# Shaping a minibinder for an LPD7 domain protein

The target is an LPD7 domain-containing protein from Xanthomonadaceae, possibly just one domain of it. Its binding site is mostly helical and mixes charged and nonpolar side chains.

Target sequence: MNEIRRTDAQASEKPSFIIPASVAPYYHLDGRVMRSAARPDKIEVVDRGSRMHAYRPVSAFTIRSMVQMAEARGFQEIAITGDAAFQSRAYIEATDRNIGVKGYTPTAKDMEILKNRADRREAKENPKVQAFLAATEKKLMTAAARKFPELKEAFAVRAATDKHAETLQGDKAQAQFRSAMNDRIALALHRGEPLPEVKIRQEPTKATSKDGQER

Starting binder, 90 residues: MSEADERLARELVRKYVYRGAPISVDDLLRYSIEELEALFRAAALEIMAAAENFNPPDDDKNPLFNPQLRRAFQLRDAVRAALEIKRRRQ

Folding the sequences together gives this model.
């Protein structure tokens, strides 16, 4: 059973049922049952105040929502039970919010994810990263590169990214490729690492599809 | 809820989230309450799907480095504002 349970000293007190504004729009409340707002036939969470049970399959978004509810209710420590994927993601979300986790030993992958999240939070405050991400037009790119000369190379990598994205089929694939590369560029700028390279490969319109399918 | 409303919602998600069109509450007021409700659900679905994983970086769905996710949040918020205005006028 995929469950988050309060285990700090206040666990025996009258339970809170606060649902924060960051969570509430994504669920329809039916008593203690939280159904998906996007898929109303899907039960996502049974909310017992100091315990929350997640129905399978559980999304990473819903695991984050459960931990956001725990945070809003003042949980200082939780126990996490369930499958390995649930425990790993709930641990990461709780640890990011300074909620203690009882009984789970994080993996090396969990710790790598936490470090990358911390780096991204710091990157949001880095003026060079801010200037790179805000520069969405040639005029803004020129101004940003004047202030931070190393951005000239970063915008060249972005231009190569944009050119390659044009070879991909569909607005979604193009947008996702641009986003992934700009994310990598921004993080490399923050870390002082070499910028990523845009790999140009022979472009088959369906080379990666195993099951040619719908979506 | 109608299939036409859902098709419109998917097209508007493509417009605002994937093609990056500017999001304006005033522009959204032209749609009916039913159309805006379908659009809210479509934007929420995009947000929830982004949390699942492997086209944005696996380890963080934070909007800093994912403009589609950021735009999906902005669209959701604008649609909610438009719905509030239209429901108040009823």
């Amino acid at each position: 059973m995929n469950e988050i349970r309060r285990t700090d000293a206040q666990a025996s007190e009258k339970p809170s049922f606060i649902i924060p504004a960051s969570v509430a729009p994504y669920y329809h409340l039916d008593g203690r049952v939280m159904r998906s707002a996007a898929r109303p036939d899907k039960i996502e969470v049974v909310d017992r105040g100091s315990r929350m049970h997640a129905y399978r399959p559980v999304s990473a978004f819903t695991i984050r929502s459960m931990v956001q509810m725990a945070e809003a209710r003042g949980f200082q420590e939780i126990a996490i039970t369930g499958d390995a994927a649930f425990q790993s993601r709930a641990y990461i979300e709780a640890t990011d919010r300074n909620i203690g986790v009882k009984g789970y030993t994080p993996t090396a992958k969990d710790m790598e994810i936490l470090k990358n999240r911390a780096d991204r939070r710091e990157a949001k405050e880095n003026p060079k990263v801010q200037a790179f991400l805000a520069a969405t037009e040639k005029k803004l790119m020129t101004a940003a590169a004047r202030k931070f000369p190393e951005l000239k190379e970063a915008f060249a990598v972005r231009a190569a990214t944009d050119k390659h994205a044009e070879t991909l089929q569909g607005d979604k694939a193009q947008a996702q490729f641009r986003s992934a590369m700009n994310d990598r560029i921004a993080l490399a700028l923050h870390r002082g690492e070499p910028l990523p390279e845009v790999k140009i490969r022979q472009e088959p319109t369906k080379a990666t599809s195993k099951d040619g399918q719908e979506r | 809820m109608s299939e036409a409303d859902e098709r419109l919602a998917r097209e508007l998600v493509r417009k605002y989230v994937y093609r990056g069109a500017p999001i304006s509450v005033d522009d959204l007021l032209r749609y009916s309450i039913e159309e805006l409700e379908a659009l809210f659900r479509a934007a929420a679905l995009e947000i929830m799907a982004a949390a699942e994983n492997f086209n944005p970086p696996d380890d963080d769905k934070n909007p800093l480095f994912n403009p589609q996710l950021r735009r999906a949040f902005q669209l959701r918020d604008a649609v909610r504002a438009a719905l509030e205005i239209k429901r108040r006028r009823q």

All structures and binding outcomes here are computed, not measured, and may be mistaken. Each variant changes the incumbent, the best binder so far, and only improvements carry forward.

## Variant 1

Problem. Binder Tyr18, in helix 1, rests against target Asp171 and Lys172. Determine whether binding rises after Tyr18 to Lys.

Solution. No, predicted binding falls. No reliable pose emerges; losing the ring's packing may be responsible.

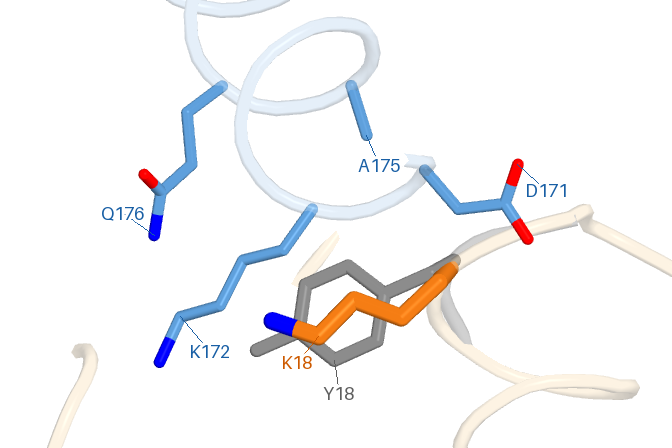
Tyr18 (gray) to Lys (orange), with target Asp171 and Lys172 in blue. Here and below, any dashes link polar atoms that lie close in one sampled model; the text goes by what most predictions agree on, which may be fewer bonds.

## Variant 2

Problem. Binder Glu52, in helix 3, touches target Ser59. Would Glu52 to Tyr make the binder better?

Solution. Probably not; it looks worse. The binder's placement becomes uncertain, perhaps because a ring fits poorly here.

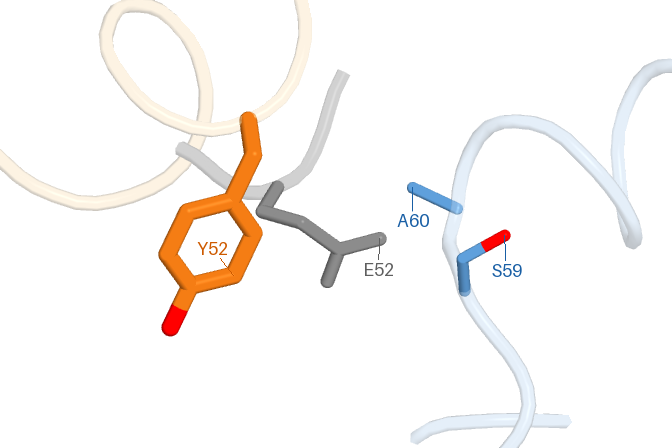
Glu52 to Tyr, beside target Ser59 and Ala60.

## Variant 3

Problem. Binder Pro67, in helix 4, meets target Ser179. Rate Pro67 to Ile as positive, negative, or null for affinity.

Solution. Negative, the prediction says, with no dependable pose. Proline's rigidity may help shape the start of this helix.

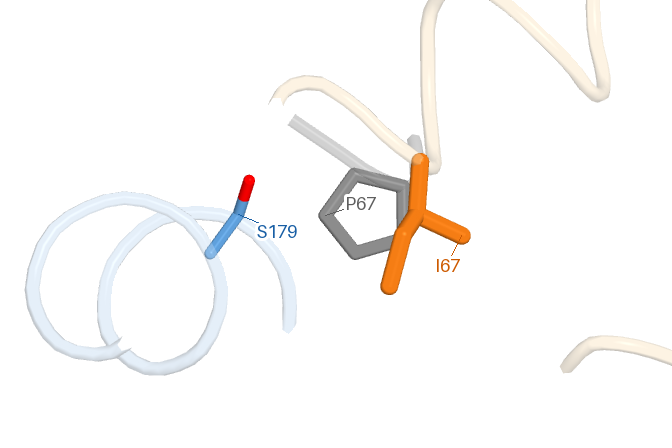
Pro67 to Ile, beside target Ser179.

## Variant 4

Problem. Binder Tyr18 still contacts target Asp171 and Lys172. Is the Tyr18 to Thr variant going to bind worse?

Solution. Yes, it is predicted to, and its pose is unresolved. Neither long lysine nor short threonine matches tyrosine, suggesting the ring matters.

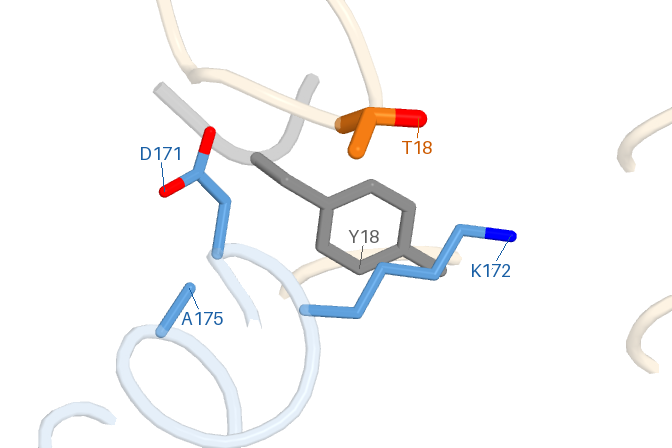
Tyr18 to Thr, near target Asp171 and Lys172.

## Variant 5

Problem. Binder Arg76, in helix 4, lies against target Tyr26. Would you expect Arg76 to Phe to help engagement?

Solution. Yes, it should help, and this becomes the incumbent. Phe76 touches both target Pro25 and Tyr26, whose rings plausibly suit an aromatic partner. The pose shifts: binder Ala44 reaches target Ala38, while binder Leu64 and Pro67 leave target Ala123 and Ser179, respectively.

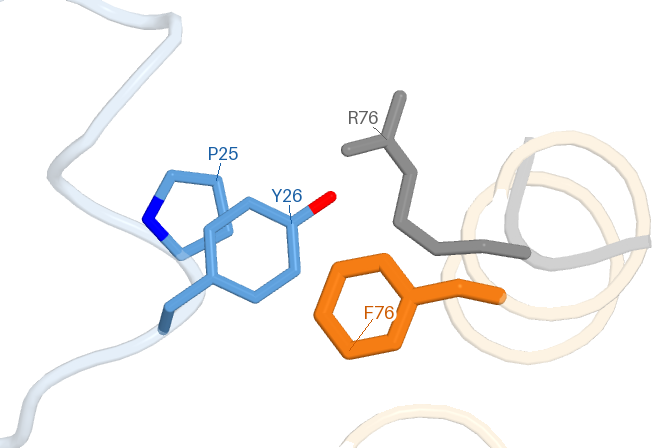
Arg76 to Phe, with target Pro25 and Tyr26.

## Variant 6

Problem. Binder loop residue Phe65 contacts target Arg120, Val129, Leu133, Asp183 and Ala186, and its backbone hydrogen-bonds to target Ser179. Determine whether binding rises after Phe65 to Asn.

Solution. No, predicted binding falls sharply, leaving no trustworthy pose. A small amide probably cannot cover this partly hydrophobic patch.

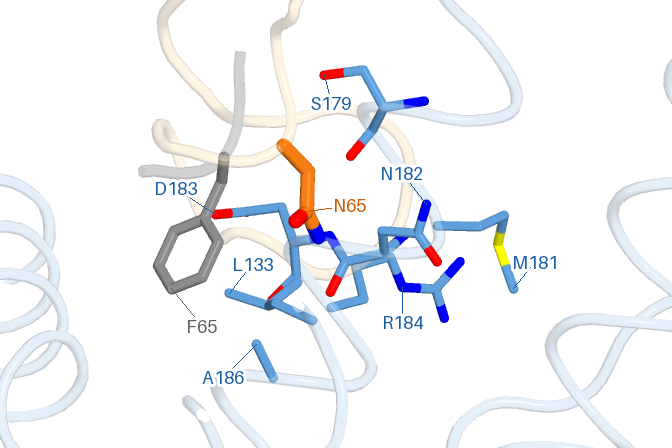
Phe65 to Asn, among target Leu133, Ser179, Asp183 and Ala186.

## Variant 7

Problem. Binder loop residues Asn53 and Phe54 lack lasting target contacts. Would Asn53 to Asp plus Phe54 to Pro make the binder better?

Solution. Probably, yes, by a wide margin, and both join the incumbent. Pro54 meets target Arg89 and Ile113, and its backbone hydrogen-bonds to target Arg117; Asp53 only grazes that Arg89. Binder Asn55 gains target Ile113, while binder Ala44 loses target Ala38. Proline may stiffen the loop usefully, but neither change can be credited alone.

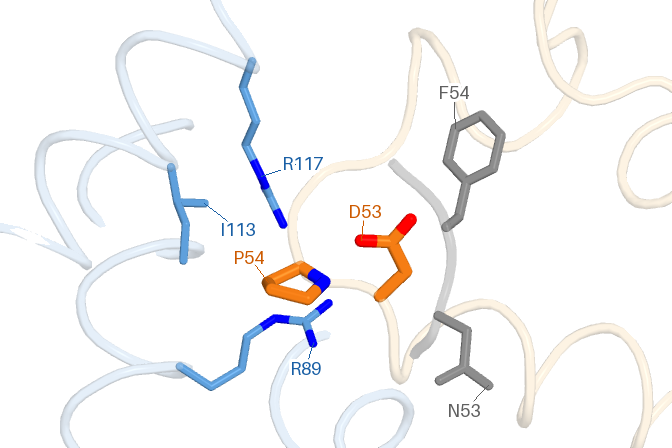
Asn53 to Asp and Phe54 to Pro, with target Arg89, Ile113 and Arg117.

## Variant 8

Problem. Binder Arg19, in helix 1, forms a salt bridge with target Asp171; binder Glu52 now hydrogen-bonds to target Ala60's backbone. Rate Arg19 to His plus Glu52 to Phe as positive, negative, or null for affinity.

Solution. Strongly negative in the prediction, with no settled pose. Both polar links are probably lost, though their costs cannot be separated.

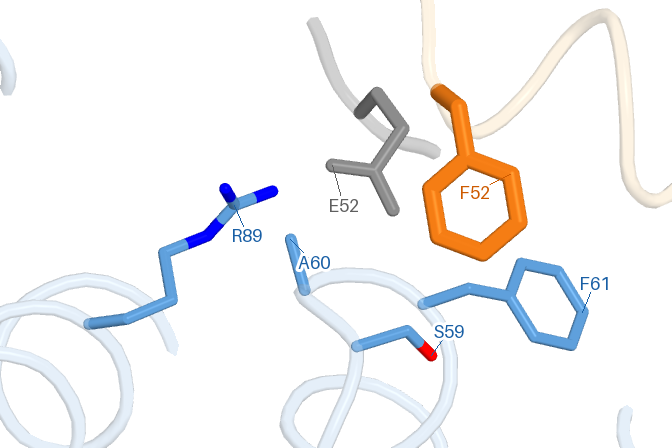
Glu52 to Phe, near target Ser59, Ala60 and Phe61.

## Variant 9

Problem. Binder loop residue Asp59 just brushes target Lys124. Is the Asp59 to Ile variant going to bind worse?

Solution. No, it is predicted to bind better and becomes the incumbent. Ile59 settles against target Phe61, a plausible hydrophobic match. Hydrogen bonds also appear from binder Asn55, Asp60 and the Pro56 backbone to target Asn116, Gln68 and Arg117, respectively, as Asn55 leaves target Ile113.

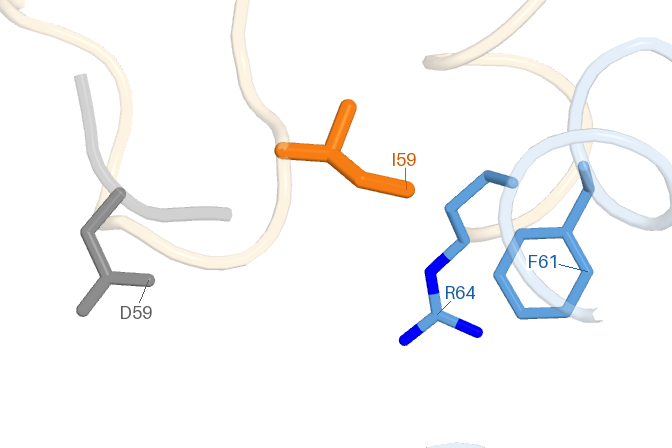
Asp59 to Ile, beside target Phe61 and Arg64.

## Variant 10

Problem. Binder Gln68, in helix 4, touches target Ala175 and hydrogen-bonds to target Ser179. Would you expect Gln68 to Arg to help engagement?

Solution. No, it should greatly hinder engagement. No convincing pose results; the longer, charged arginine may be unable to reproduce glutamine's hydrogen bond.

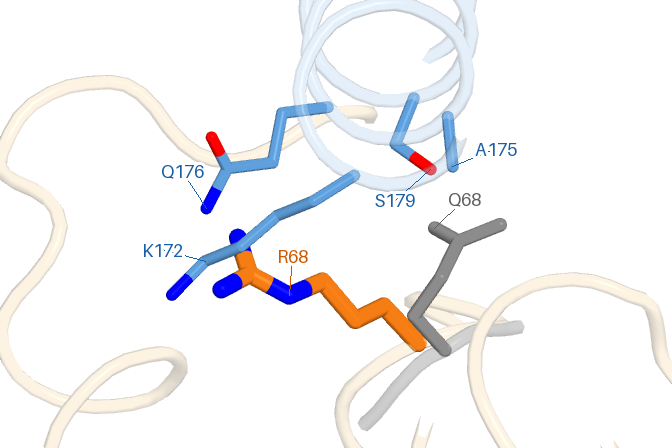
Gln68 to Arg, near target Ala175 and Ser179.

## Variant 11

Problem. Binder Glu52 sits against target Ala60 and hydrogen-bonds to its backbone. Determine whether binding rises after Glu52 to Trp.

Solution. No, computed binding drops steeply, and the pose is uncertain. Every variant with a ring here fares worse, suggesting a need for a slimmer, polar side chain.

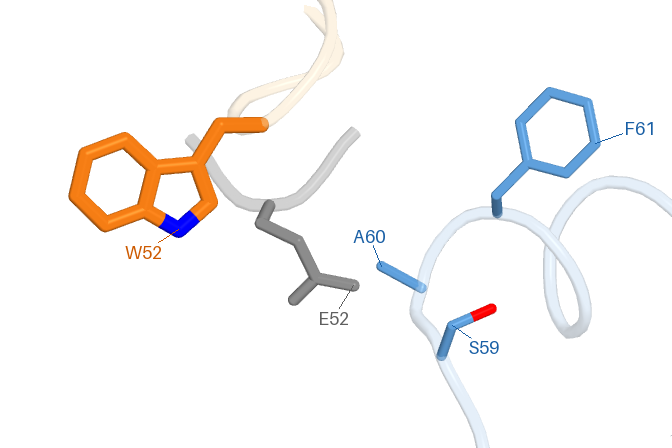
Glu52 to Trp, with target Ser59, Ala60 and Phe61.

## Variant 12

Problem. Binder Met48, in helix 3, spans target Tyr26, Ala38 and Phe61. Would Met48 to Leu make the binder better?

Solution. Probably not; it looks much worse. Leu48 keeps only target Phe61, and binder Asn55 loses its hydrogen bond, although binder Ile47 and Phe73 gain contacts. Branched leucine apparently lacks methionine's flexible reach.

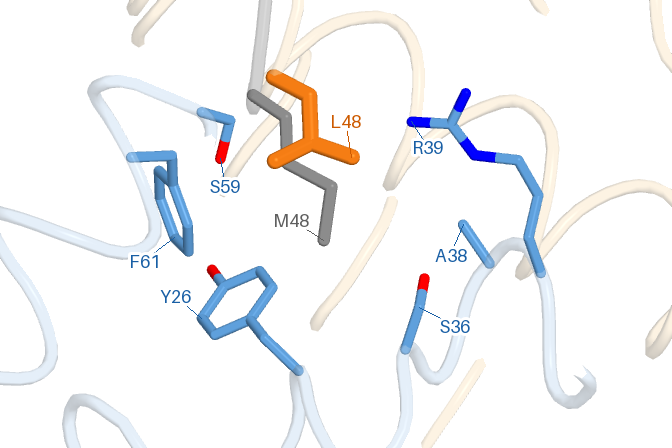
Met48 to Leu, among target Tyr26, Ala38 and Phe61.

## Variant 13

Problem. Binder Phe76 covers target Pro25 and Tyr26. Rate Phe76 to Met as positive, negative, or null for affinity.

Solution. The expected effect is strongly negative. Met76 retains only target Tyr26, and binder Met48, Asn55 and Ile59 each lose a contact. Arginine also misses target Pro25, so a broad ring seems best at covering both.

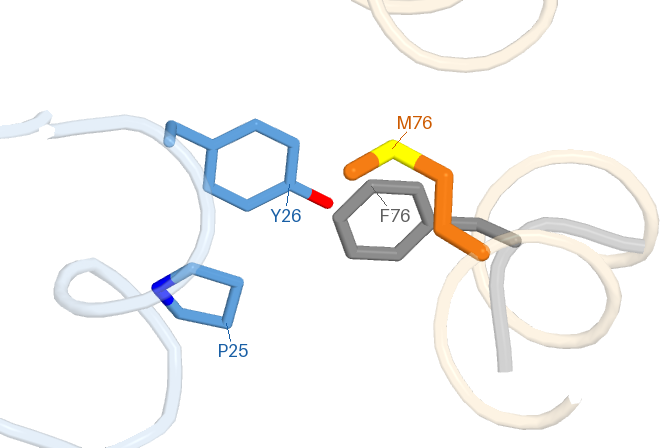
Phe76 to Met, beside target Pro25 and Tyr26.

## Variant 14

Problem. Binder Glu46, in helix 3, grazes target Lys172. Binder loop residue Asp60 forms salt bridges with target Arg64 and Arg97 and hydrogen-bonds to target Gln68. Is the variant with Glu46 to Asn and Asp60 to Glu going to bind worse?

Solution. Yes, far worse, as modelled. Asn46 has no stable contact, while Glu60 keeps both bridges but loses the bond to target Gln68. Binder Asn55 loses its hydrogen bond, and binder Phe65 regains one. Glutamate's extra length may displace the loop, but either change could be responsible.

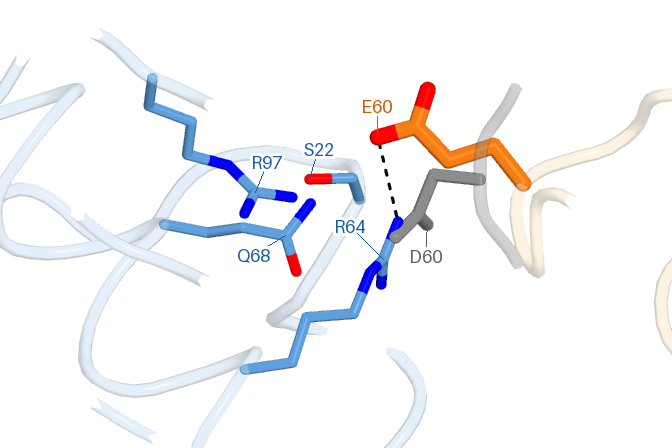
Asp60 to Glu, with target Arg64, Gln68 and Arg97.

## Variant 15

Problem. Binder Ala51, in helix 3, nestles against target Ala60 and Phe61, its backbone hydrogen-bonded to target Arg89. Would you expect Ala51 to Gln to help engagement?

Solution. No, it should hinder engagement severely. Gln51 keeps those contacts, so they do not explain the result. Binder Asn55 and Pro56 lose hydrogen bonds, hinting that added bulk disturbs the loop.

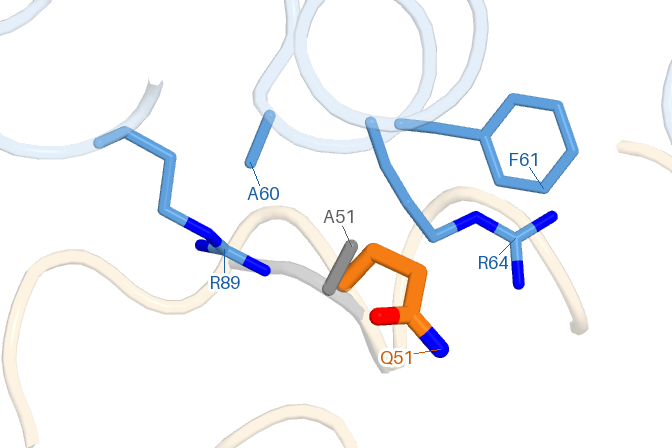
Ala51 to Gln, near target Ala60, Phe61 and Arg89.

## Variant 16

Problem. Binder Arg41, in helix 3, leans on target Ala38. Determine whether binding rises after Arg41 to Asn.

Solution. No, predicted binding falls heavily, without a reliable pose. Asparagine may be too short, though one contact hardly explains so large a loss.

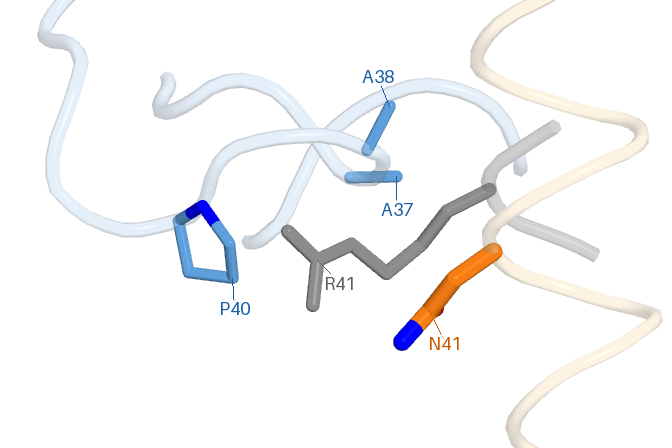
Arg41 to Asn, beside target Ala37, Ala38 and Pro40.

## Variant 17

Problem. Binder Phe40, in helix 3, touches target Ala37. Binder loop residue Leu64 contacts target Arg120, Ala123, Lys124, Leu133, Ala186 and Leu187. Would Phe40 to Leu plus Leu64 to Gln make the binder better?

Solution. Probably not; it looks far worse. Leu40 holds no lasting contact, Gln64 merely skims target Leu133, Thr136 and Asn182, and other loop contacts rearrange. Polar glutamine likely suits leucine's niche poorly, but neither change is tested alone.

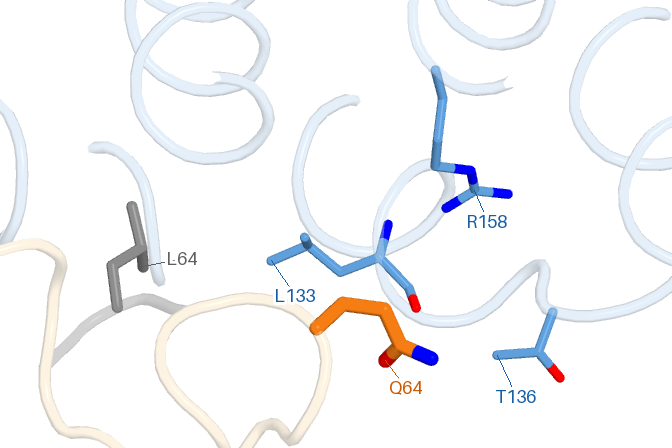
Leu64 to Gln, near target Leu133 and Thr136.

## What the target wants

The best design is variant 9, combining Asn53 to Asp, Phe54 to Pro, Asp59 to Ile and Arg76 to Phe. It is predicted to bind far better than the start, with a confidently modelled interface.

Final sequence: MSEADERLARELVRKYVYRGAPISVDDLLRYSIEELEALFRAAALEIMAAAEDPNPPDIDKNPLFNPQLRRAFQLFDAVRAALEIKRRRQ

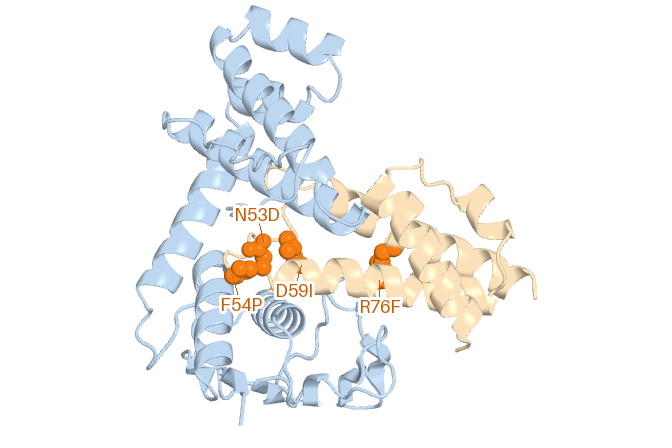
The final complex, with the target pale blue, the binder pale orange and changed side chains as orange spheres.

The predictions favor nonpolar packing in two regions. Around target Pro25, Tyr26 and Phe61, the binder does best with aromatic Phe76, flexible Met48, small Ala51 and hydrophobic Ile59. Around target Leu133, it relies on bulky Phe65 and probably Leu64.

In the binder's loop, they favor Asp53 and Pro54 as a pair, although in the final model binder Pro56 takes over the contacts with target Arg89, Ile113 and Arg117. Favored polar links join binder Glu52 to target Ala60's backbone and binder Gln68 to target Ser179. The salt bridges of binder Arg19 and Asp60 also look worth keeping, though that evidence comes from paired changes.

The predictions argue against rings at binder position 52, extra bulk at 51, arginine at 68, polar replacements in the hydrophobic patches, and the replacements tried for Tyr18, Arg41 and Pro67.